User: A tyrosine with three aromatic binder side chains gathered around it marks this site on ribose-5-phosphate isomerase B.

The target sequence: MMKIGMACDHGAYTYKEEIKQMLIDEGHEVVDCGCHDTNSVDYPDMAKACADLVANKEVDKGIVMCGTGIGISIAANKVKGIRCALCTDVTMARLTREHNDANMLSMGQRTTGIETCKDIVHTFLNTPFSEGERHKGRIAKISAIEDAQ

The starting minibinder, 93 residues long: GRLARLEAQRLTPREEWRLSREIEEALDAMTPEQRRELYRMYREERAELRAEVAAEVAATSSPARARRLRRALSDHAVAGFYVLLQRFQREHQ

Backbone model:
Amino acid sequence: MMKIGMACDHGAYTYKEEIKQMLIDEGHEVVDCGCHDTNSVDYPDMAKACADLVANKEVDKGIVMCGTGIGISIAANKVKGIRCALCTDVTMARLTREHNDANMLSMGQRTTGIETCKDIVHTFLNTPFSEGERHKGRIAKISAIEDAQ
Amino acid sequence: GRLARLEAQRLTPREEWRLSREIEEALDAMTPEQRRELYRMYREERAELRAEVAAEVAATSSPARARRLRRALSDHAVAGFYVLLQRFQREHQ
């Protein structure tokens, strides 16, 4: 049971809806930032809306999508405190959790099939951070880069 | 029926990519109001199909069929949106 922020541009709307419903069916709470019919649907705006929830601890994790997942991940990573990982397979999802303590996941509807996306989501949400000291140290360096901006 | 067609048909990854791109391009060309209406229609259709799948999953004694139905529901999301999109565009010519 987790509280999960979600957002996408209109290029990933269908997959976002499928994944949202899967998470609801599995007992998670989803805060759906969009895309919605009344606001900007550009991926930087959608990334910021979801990333703000994660950064403010209003949700436990965030999942964002666009056509490739690339642009929305770049934008999410500009938000202080965010480590958003673009994943195209379950290995990336597991390792980014174990090593990078990623708090957001990005995927692309045009680059990753829906069943793989579901597997990536399950892996991302169910894999704990390893707590390894080498990984903690590297994460601190990422934070220092961000703090120097 | 609709459930039998859902189980029997599956887009190839290449086909799904093509439809996803066509959908994105069409959505880019729409007004926010048109997108809102299309999304509402899609959510309603998906909710109805989901309920139909759930009823059949509850009624079937075959765990394998239950798994196939649930996977097929997601696998056809893009195709379903595309059909709805084409209908929507014809009605708004």
């Amino acid at each position: 049971m987790m509280k999960i922020g979600m957002a996408c541009d209109h290029g990933a709307y269908t997959y976002k809806e499928e994944i949202k419903q899967m998470l609801i069916d599995e007992g998670h709470e989803v805060v759906d930032c969009g895309c919605h019919d009344t606001n900007s649907v550009d991926y930087p705006d959608m990334a910021k809306a979801c990333a703000d929830l994660v950064a403010n601890k209003e949700v436990d994790k965030g999942i964002v999508m666009c056509g490739t997942g690339i642009g929305i991940s770049i934008a999410a990573n500009k938000v202080k405190g965010i480590r958003c990982a673009l994943c195209t397979d379950v290995t990336m999802a597991r390792l980014t959790r174990e090593h990078n303590d990623a708090n957001m996941l990005s995927m692309g509807q045009r680059t990753t099939g829906i069943e793989t996306c579901k597997d990536i989501v399950h892996t991302f949400l169910n894999t704990p951070f390893s707590e390894g000291e080498r990984h903690k140290g590297r994460i601190a360096k990422i934070s220092a880069i961000e703090d120097a901006q | 029926g609709r459930l039998a067609r859902l189980e029997a048909q599956r887009l190839t990854p290449r086909e799904e990519w093509r439809l996803s791109r066509e959908i994105e391009e069409a959505l880019d060309a729409m007004t926010p109001e048109q997108r809102r209406e299309l999304y509402r229609m899609y959510r309603e259709e998906r909710a109805e199909l989901r309920a139909e799948v759930a009823a059949e999953v509850a009624a079937t004694s075959s765990p394998a069929r239950a798994r196939r139905l649930r996977r097929a529901l997601s696998d056809h999301a893009v195709a379903g949106f595309y059909v709805l999109l084409q209908r929507f565009q014809r009605e708004h010519q």

How do they meet?

Model: Binder helix 2 runs past the target's His10, Gln109 and Arg110, while helices 3 and 4 surround its Tyr13, Thr14 and Glu18. All structures and outcomes here are computed predictions, with no measurement behind them.

User: Binder Ser20 hydrogen-bonds to target Gln109, and Leu27 rests on target His10. What do Ser20Ala and Leu27Phe do?

Model: The variant ranks far worse than the start, which remains the template, meaning the best design so far. Phe27 still meets His10, but Ala20 has no hydroxyl to offer Gln109, a plausible cost.

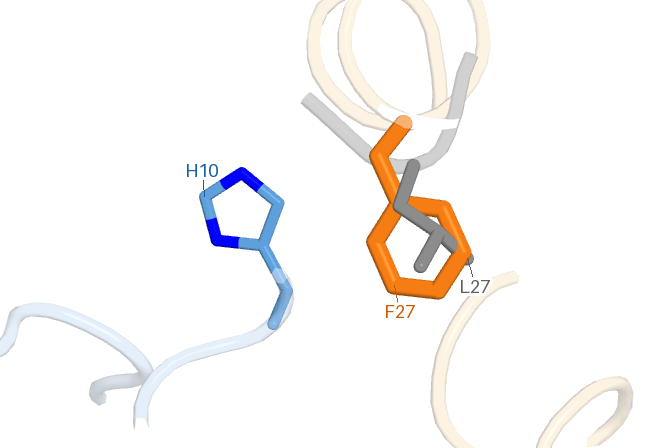
Leu27Phe beside target His10, with the old side chain gray, the new one orange and the target blue. Here and below, any dashes link polar atoms that lie close in one sampled model; the discussion ignores those that don't recur across predictions.

User: What about Leu27Ala with Arg50His, where the arginine lies against target Gln21?

Model: The ranking is essentially unchanged, so the template stays. Both replacements keep their partners, and binder Arg35 gains contacts with target Asn39 and Val41. Position 27 apparently needs little bulk.

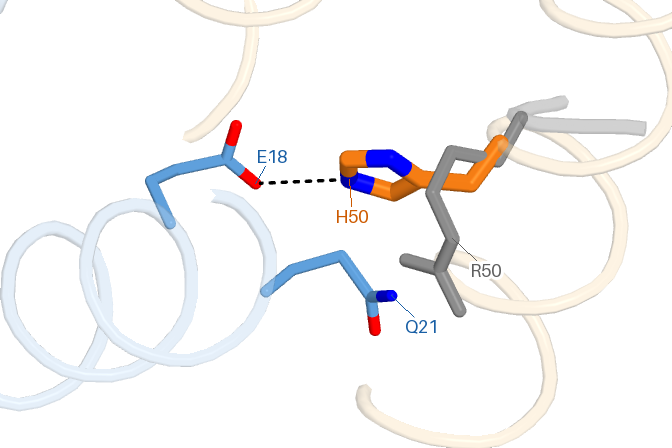
Arg50His near target Glu18 and Gln21.

User: Binder Glu16 hydrogen-bonds to target Tyr15, and Ala77 touches target Glu18. How do Glu16Gln and Ala77Leu fare?

Model: They rank worse. Gln16 keeps the bond and Leu77 also reaches target Thr14 and Ile114, but binder Ser74 and Val78 lose target Glu18 and Tyr15, respectively. Leucine may crowd its neighbours.

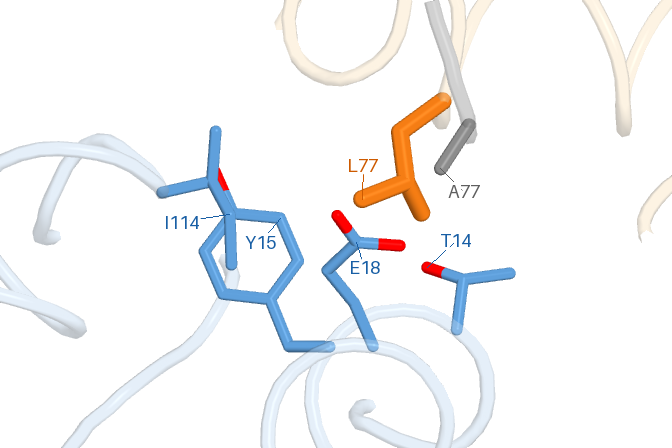
Ala77Leu among target Thr14, Tyr15, Glu18 and Ile114.

User: Binder Asp28 hydrogen-bonds to target His10, and Tyr42 covers target Tyr13 and Thr14. What of Asp28Thr, Tyr42Gly, Arg50Ala and Ala77His together?

Model: They are expected to reduce affinity sharply. No reliable bound arrangement emerges, so blaming the lost ring or any other change is guesswork.

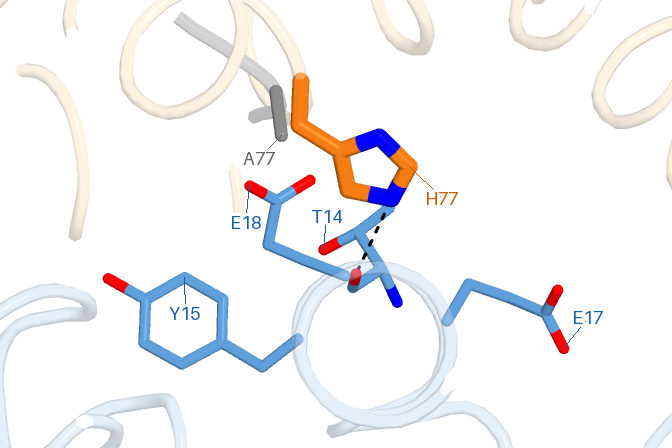
Ala77His near target Thr14, Tyr15, Glu17 and Glu18.

User: Binder Arg21 sits against the similarly charged target Arg110. And Arg21Lys with Arg50Glu?

Model: That ranks far worse, and the binder's placement is uncertain. Reversing the charge at position 50, near target Glu18, could be unfavorable.

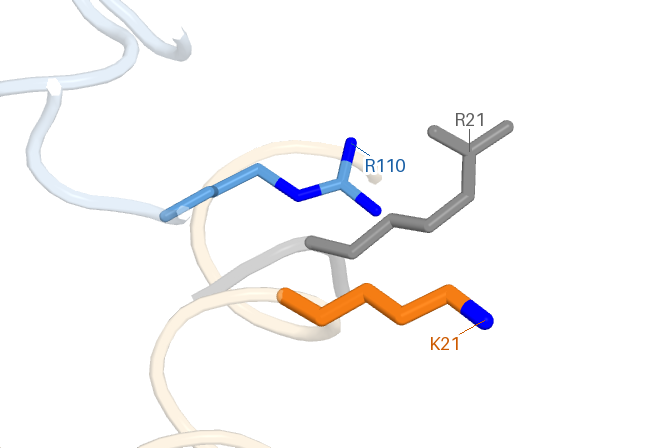
Arg21Lys beside target Arg110.

User: Binder Glu24 forms a salt bridge with target Arg110, by the target's Gly11 and Asp9, while binder Arg43 hydrogen-bonds to target Tyr13. What follows from Glu24Asp, Leu27Met, Arg43Asp and Ala77Gly?

Model: Predicted affinity drops steeply, with no dependable contacts to inspect. A shorter acid might miss Arg110, and glycine might loosen helix 4.

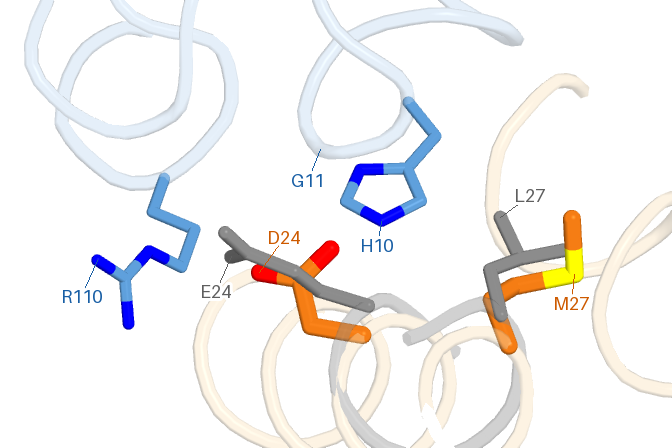
Glu24Asp and Leu27Met, laid onto the template's pose, near target His10, Gly11 and Arg110.

User: Binder Tyr39 nestles against target Tyr13 and Cys35. How about Tyr39Leu with Arg50Gln?

Model: The pair ranks far worse, and the binder cannot be placed with confidence. Leucine may be a poor substitute for a flat ring here.

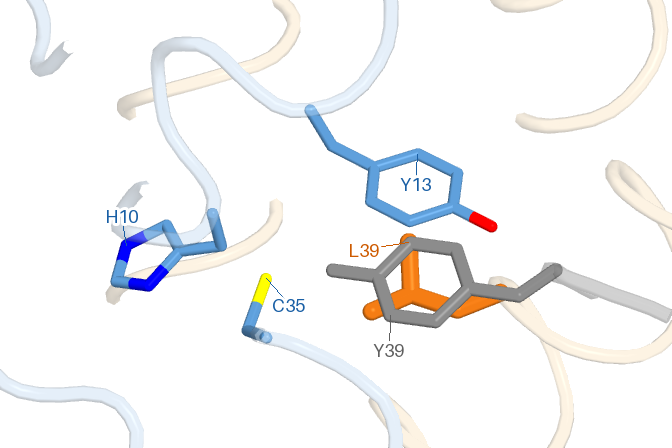
Tyr39Leu near target His10, Tyr13 and Cys35.

User: Binder Trp17 leans on target Arg110. What do Trp17Glu and Tyr39Thr give?

Model: They rank worse. Glu17 forms a salt bridge with Arg110 and Thr39 hydrogen-bonds to target Thr38, but binder Leu27 leaves target His10 and binder Phe81 leaves target Tyr13. The new polar contacts seem not to repay the lost packing.

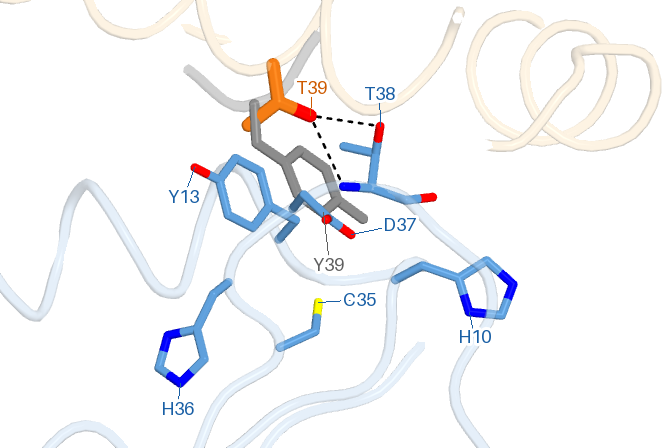
Tyr39Thr among target Tyr13, Cys35, Asp37 and Thr38.

User: Suppose Arg21Lys, Glu24Ile, Asp28Ala and Arg50Lys alter the residues facing target Arg110, His10 and Gln21?

Model: A large reduction in affinity is expected. The geometry is unresolved, though removing the acids that partner Arg110 and His10 is a plausible cause.

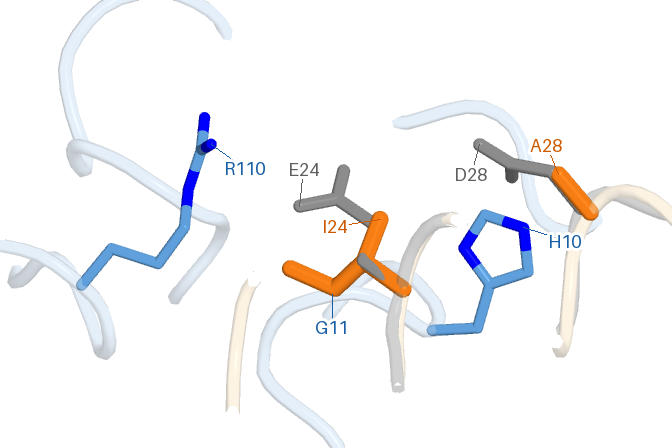
Glu24Ile and Asp28Ala, superimposed on the template's pose, near target His10, Gly11 and Arg110.

User: Binder Arg36 forms a salt bridge with target Asp37. How does Arg36Lys do alongside Leu27Phe?

Model: It ranks worse. Lys36 turns to target Thr38 and Asn39, while Phe27 stays on target His10 and binder Asp28 loses its close fit there. Either the missing bridge or the bulkier ring could be responsible.

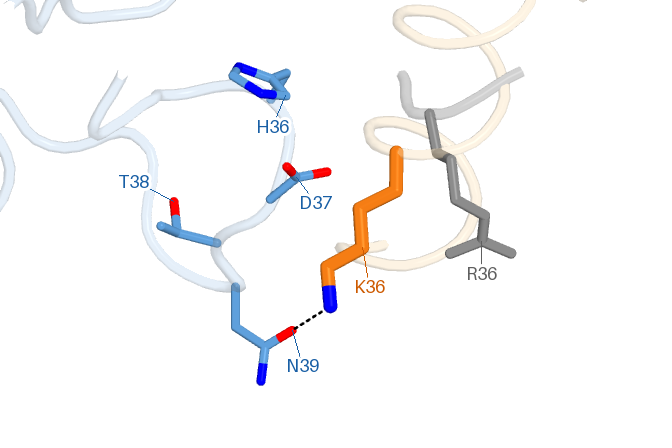
Arg36Lys beside target His36, Asp37, Thr38 and Asn39.

User: Binder Ser74 hydrogen-bonds to target Glu18 and Lys118, and Val78 touches target Tyr15. What about Leu27Glu, Arg50Ser, Ser74Lys and Val78Thr?

Model: This variant ranks far worse, and its complex is too uncertain to explain why. Lysine may fit badly in serine's place beside Lys118.

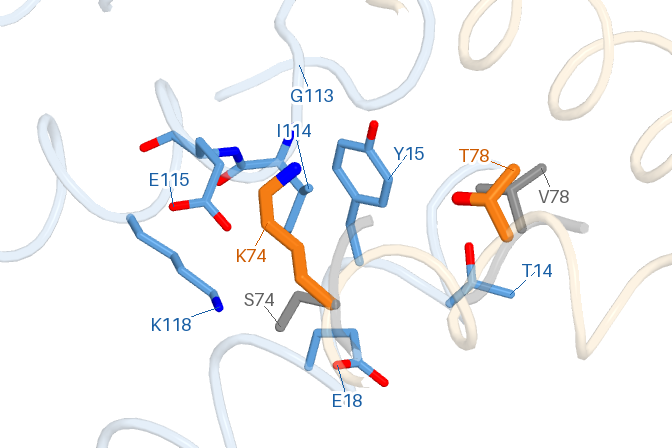
Ser74Lys and Val78Thr, laid onto the template's pose, near target Tyr15, Glu18, Ile114 and Lys118.

User: And Glu16Ala with Glu24Asn, replacing the partners of target Tyr15 and Arg110?

Model: They are predicted to reduce affinity greatly, leaving no trustworthy pose. Alanine cannot make the side-chain hydrogen bond, nor asparagine the salt bridge, so both may contribute.

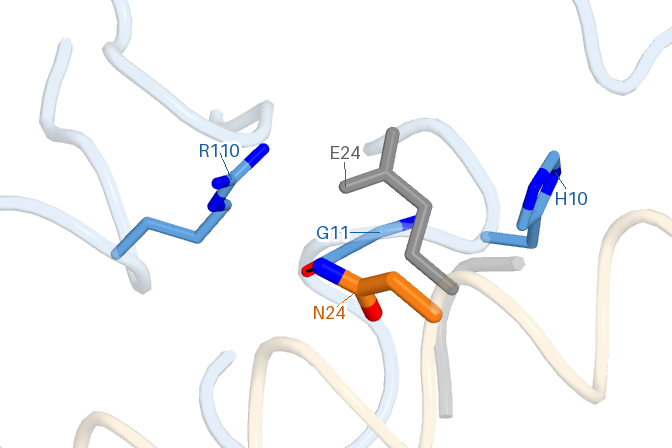
Glu24Asn near target His10, Gly11 and Arg110.

User: Binder Leu3 has no lasting contact with the target. What if Leu3Phe joins Ser20Leu, Glu24Asp and Tyr39Leu?

Model: The combination ranks far worse, with no clear docking position. It may disturb the contacts with target Gln109, Arg110 and Tyr13 at once.

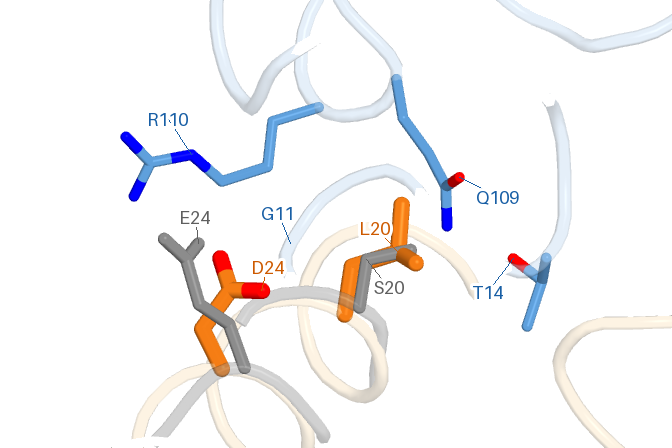
Glu24Asp and Ser20Leu near target Gly11, Thr14, Gln109 and Arg110.

User: Binder Ala8 has no regular target partner, and Asp75 lies near another acid, target Glu115. What do Ala8Arg, Ser20Asp, Arg21Ala and Asp75Glu do?

Model: They are expected to enhance affinity, and all four enter the template. Asp20 keeps the bond to target Gln109 and also meets target Arg110, which Ala21 only grazes. Arg8 has no partner, Glu75 remains near Glu115, and binder Arg71 now touches that residue. Exchanging a positive neighbour of Arg110 for a negative one probably helps, although no mutation is isolated.

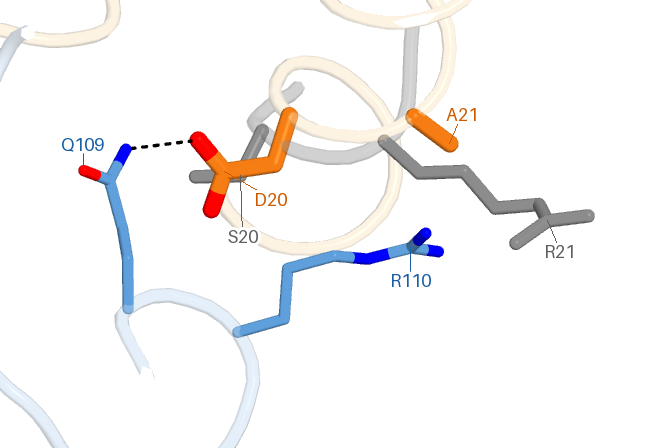
Ser20Asp and Arg21Ala beside target Gln109 and Arg110.

User: In this template, Tyr39 touches target Tyr13, Cys35 and His36, and Phe81 touches target Tyr13 and Thr14. How do Tyr39Phe and Phe81Met compare?

Model: They rank better, and both are carried forward. Their partners stay the same, so the contacts do not explain the gain. The hydroxyl at 39 appears dispensable, and flexible methionine may settle more comfortably.

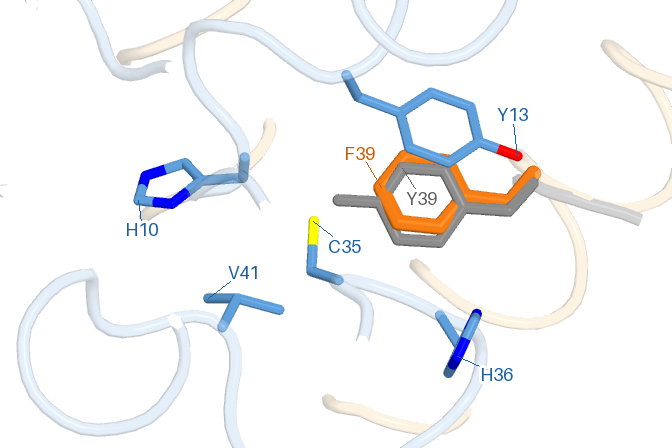
Tyr39Phe among target Tyr13, Cys35 and His36.

User: With binder Glu16 bonded to target Tyr15 and Ala21 just brushing target Arg110, what about Glu16Gly and Ala21Asp?

Model: They rank far worse, and the template stands. Asp21 gains a salt bridge with Arg110, but binder Asp20 no longer rests against that arginine, and the Tyr15 bond disappears. Those losses, perhaps with glycine weakening helix 2, seem to outweigh the bridge.

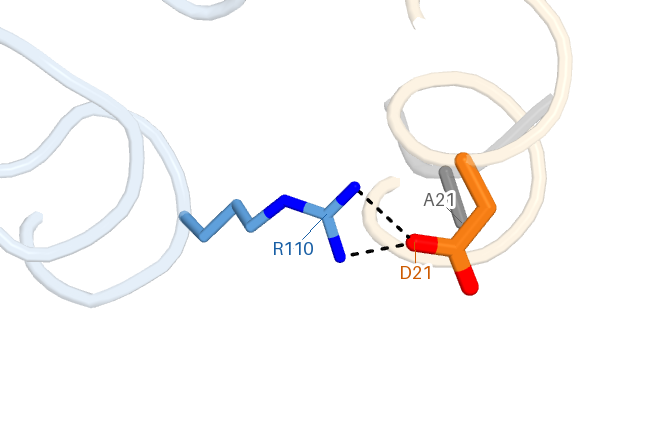
Ala21Asp beside target Arg110.

User: Which design is best overall?

Model: The one carrying Ala8Arg, Ser20Asp, Arg21Ala, Tyr39Phe, Asp75Glu and Phe81Met. It ranks far better than the start, and its interface is predicted with confidence.

Its sequence: GRLARLERQRLTPREEWRLDAEIEEALDAMTPEQRRELFRMYREERAELRAEVAAEVAATSSPARARRLRRALSEHAVAGMYVLLQRFQREHQ

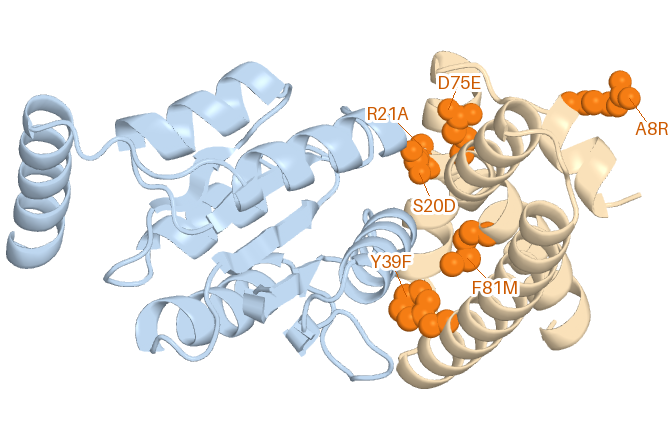
The whole final complex, with the target pale blue, the binder pale orange and the side chains that differ from the start as orange spheres.

User: What does this target want from a binder?

Model: Every variant combines mutations, so preferences at single positions are inferences. Around target Gln109 and Arg110, the predictions favor binder Trp17, acidic Asp20 and Glu24, and a small, neutral Ala21. They also favor binder Glu16 for target Tyr15, Asp28 for target His10 and Arg36 for target Asp37. Target Tyr13 suits a cover of rings at binder positions 39 and 42, with methionine at 81, while small residues at 74 and 77 suit the surface by target Glu18 and Ile114.

The predictions argue against replacing the binder's Glu16 or Glu24, removing its ring at 39, or placing phenylalanine at 27 or bulk at 77. They also discourage adding a salt bridge at the expense of existing packing and hydrogen bonds.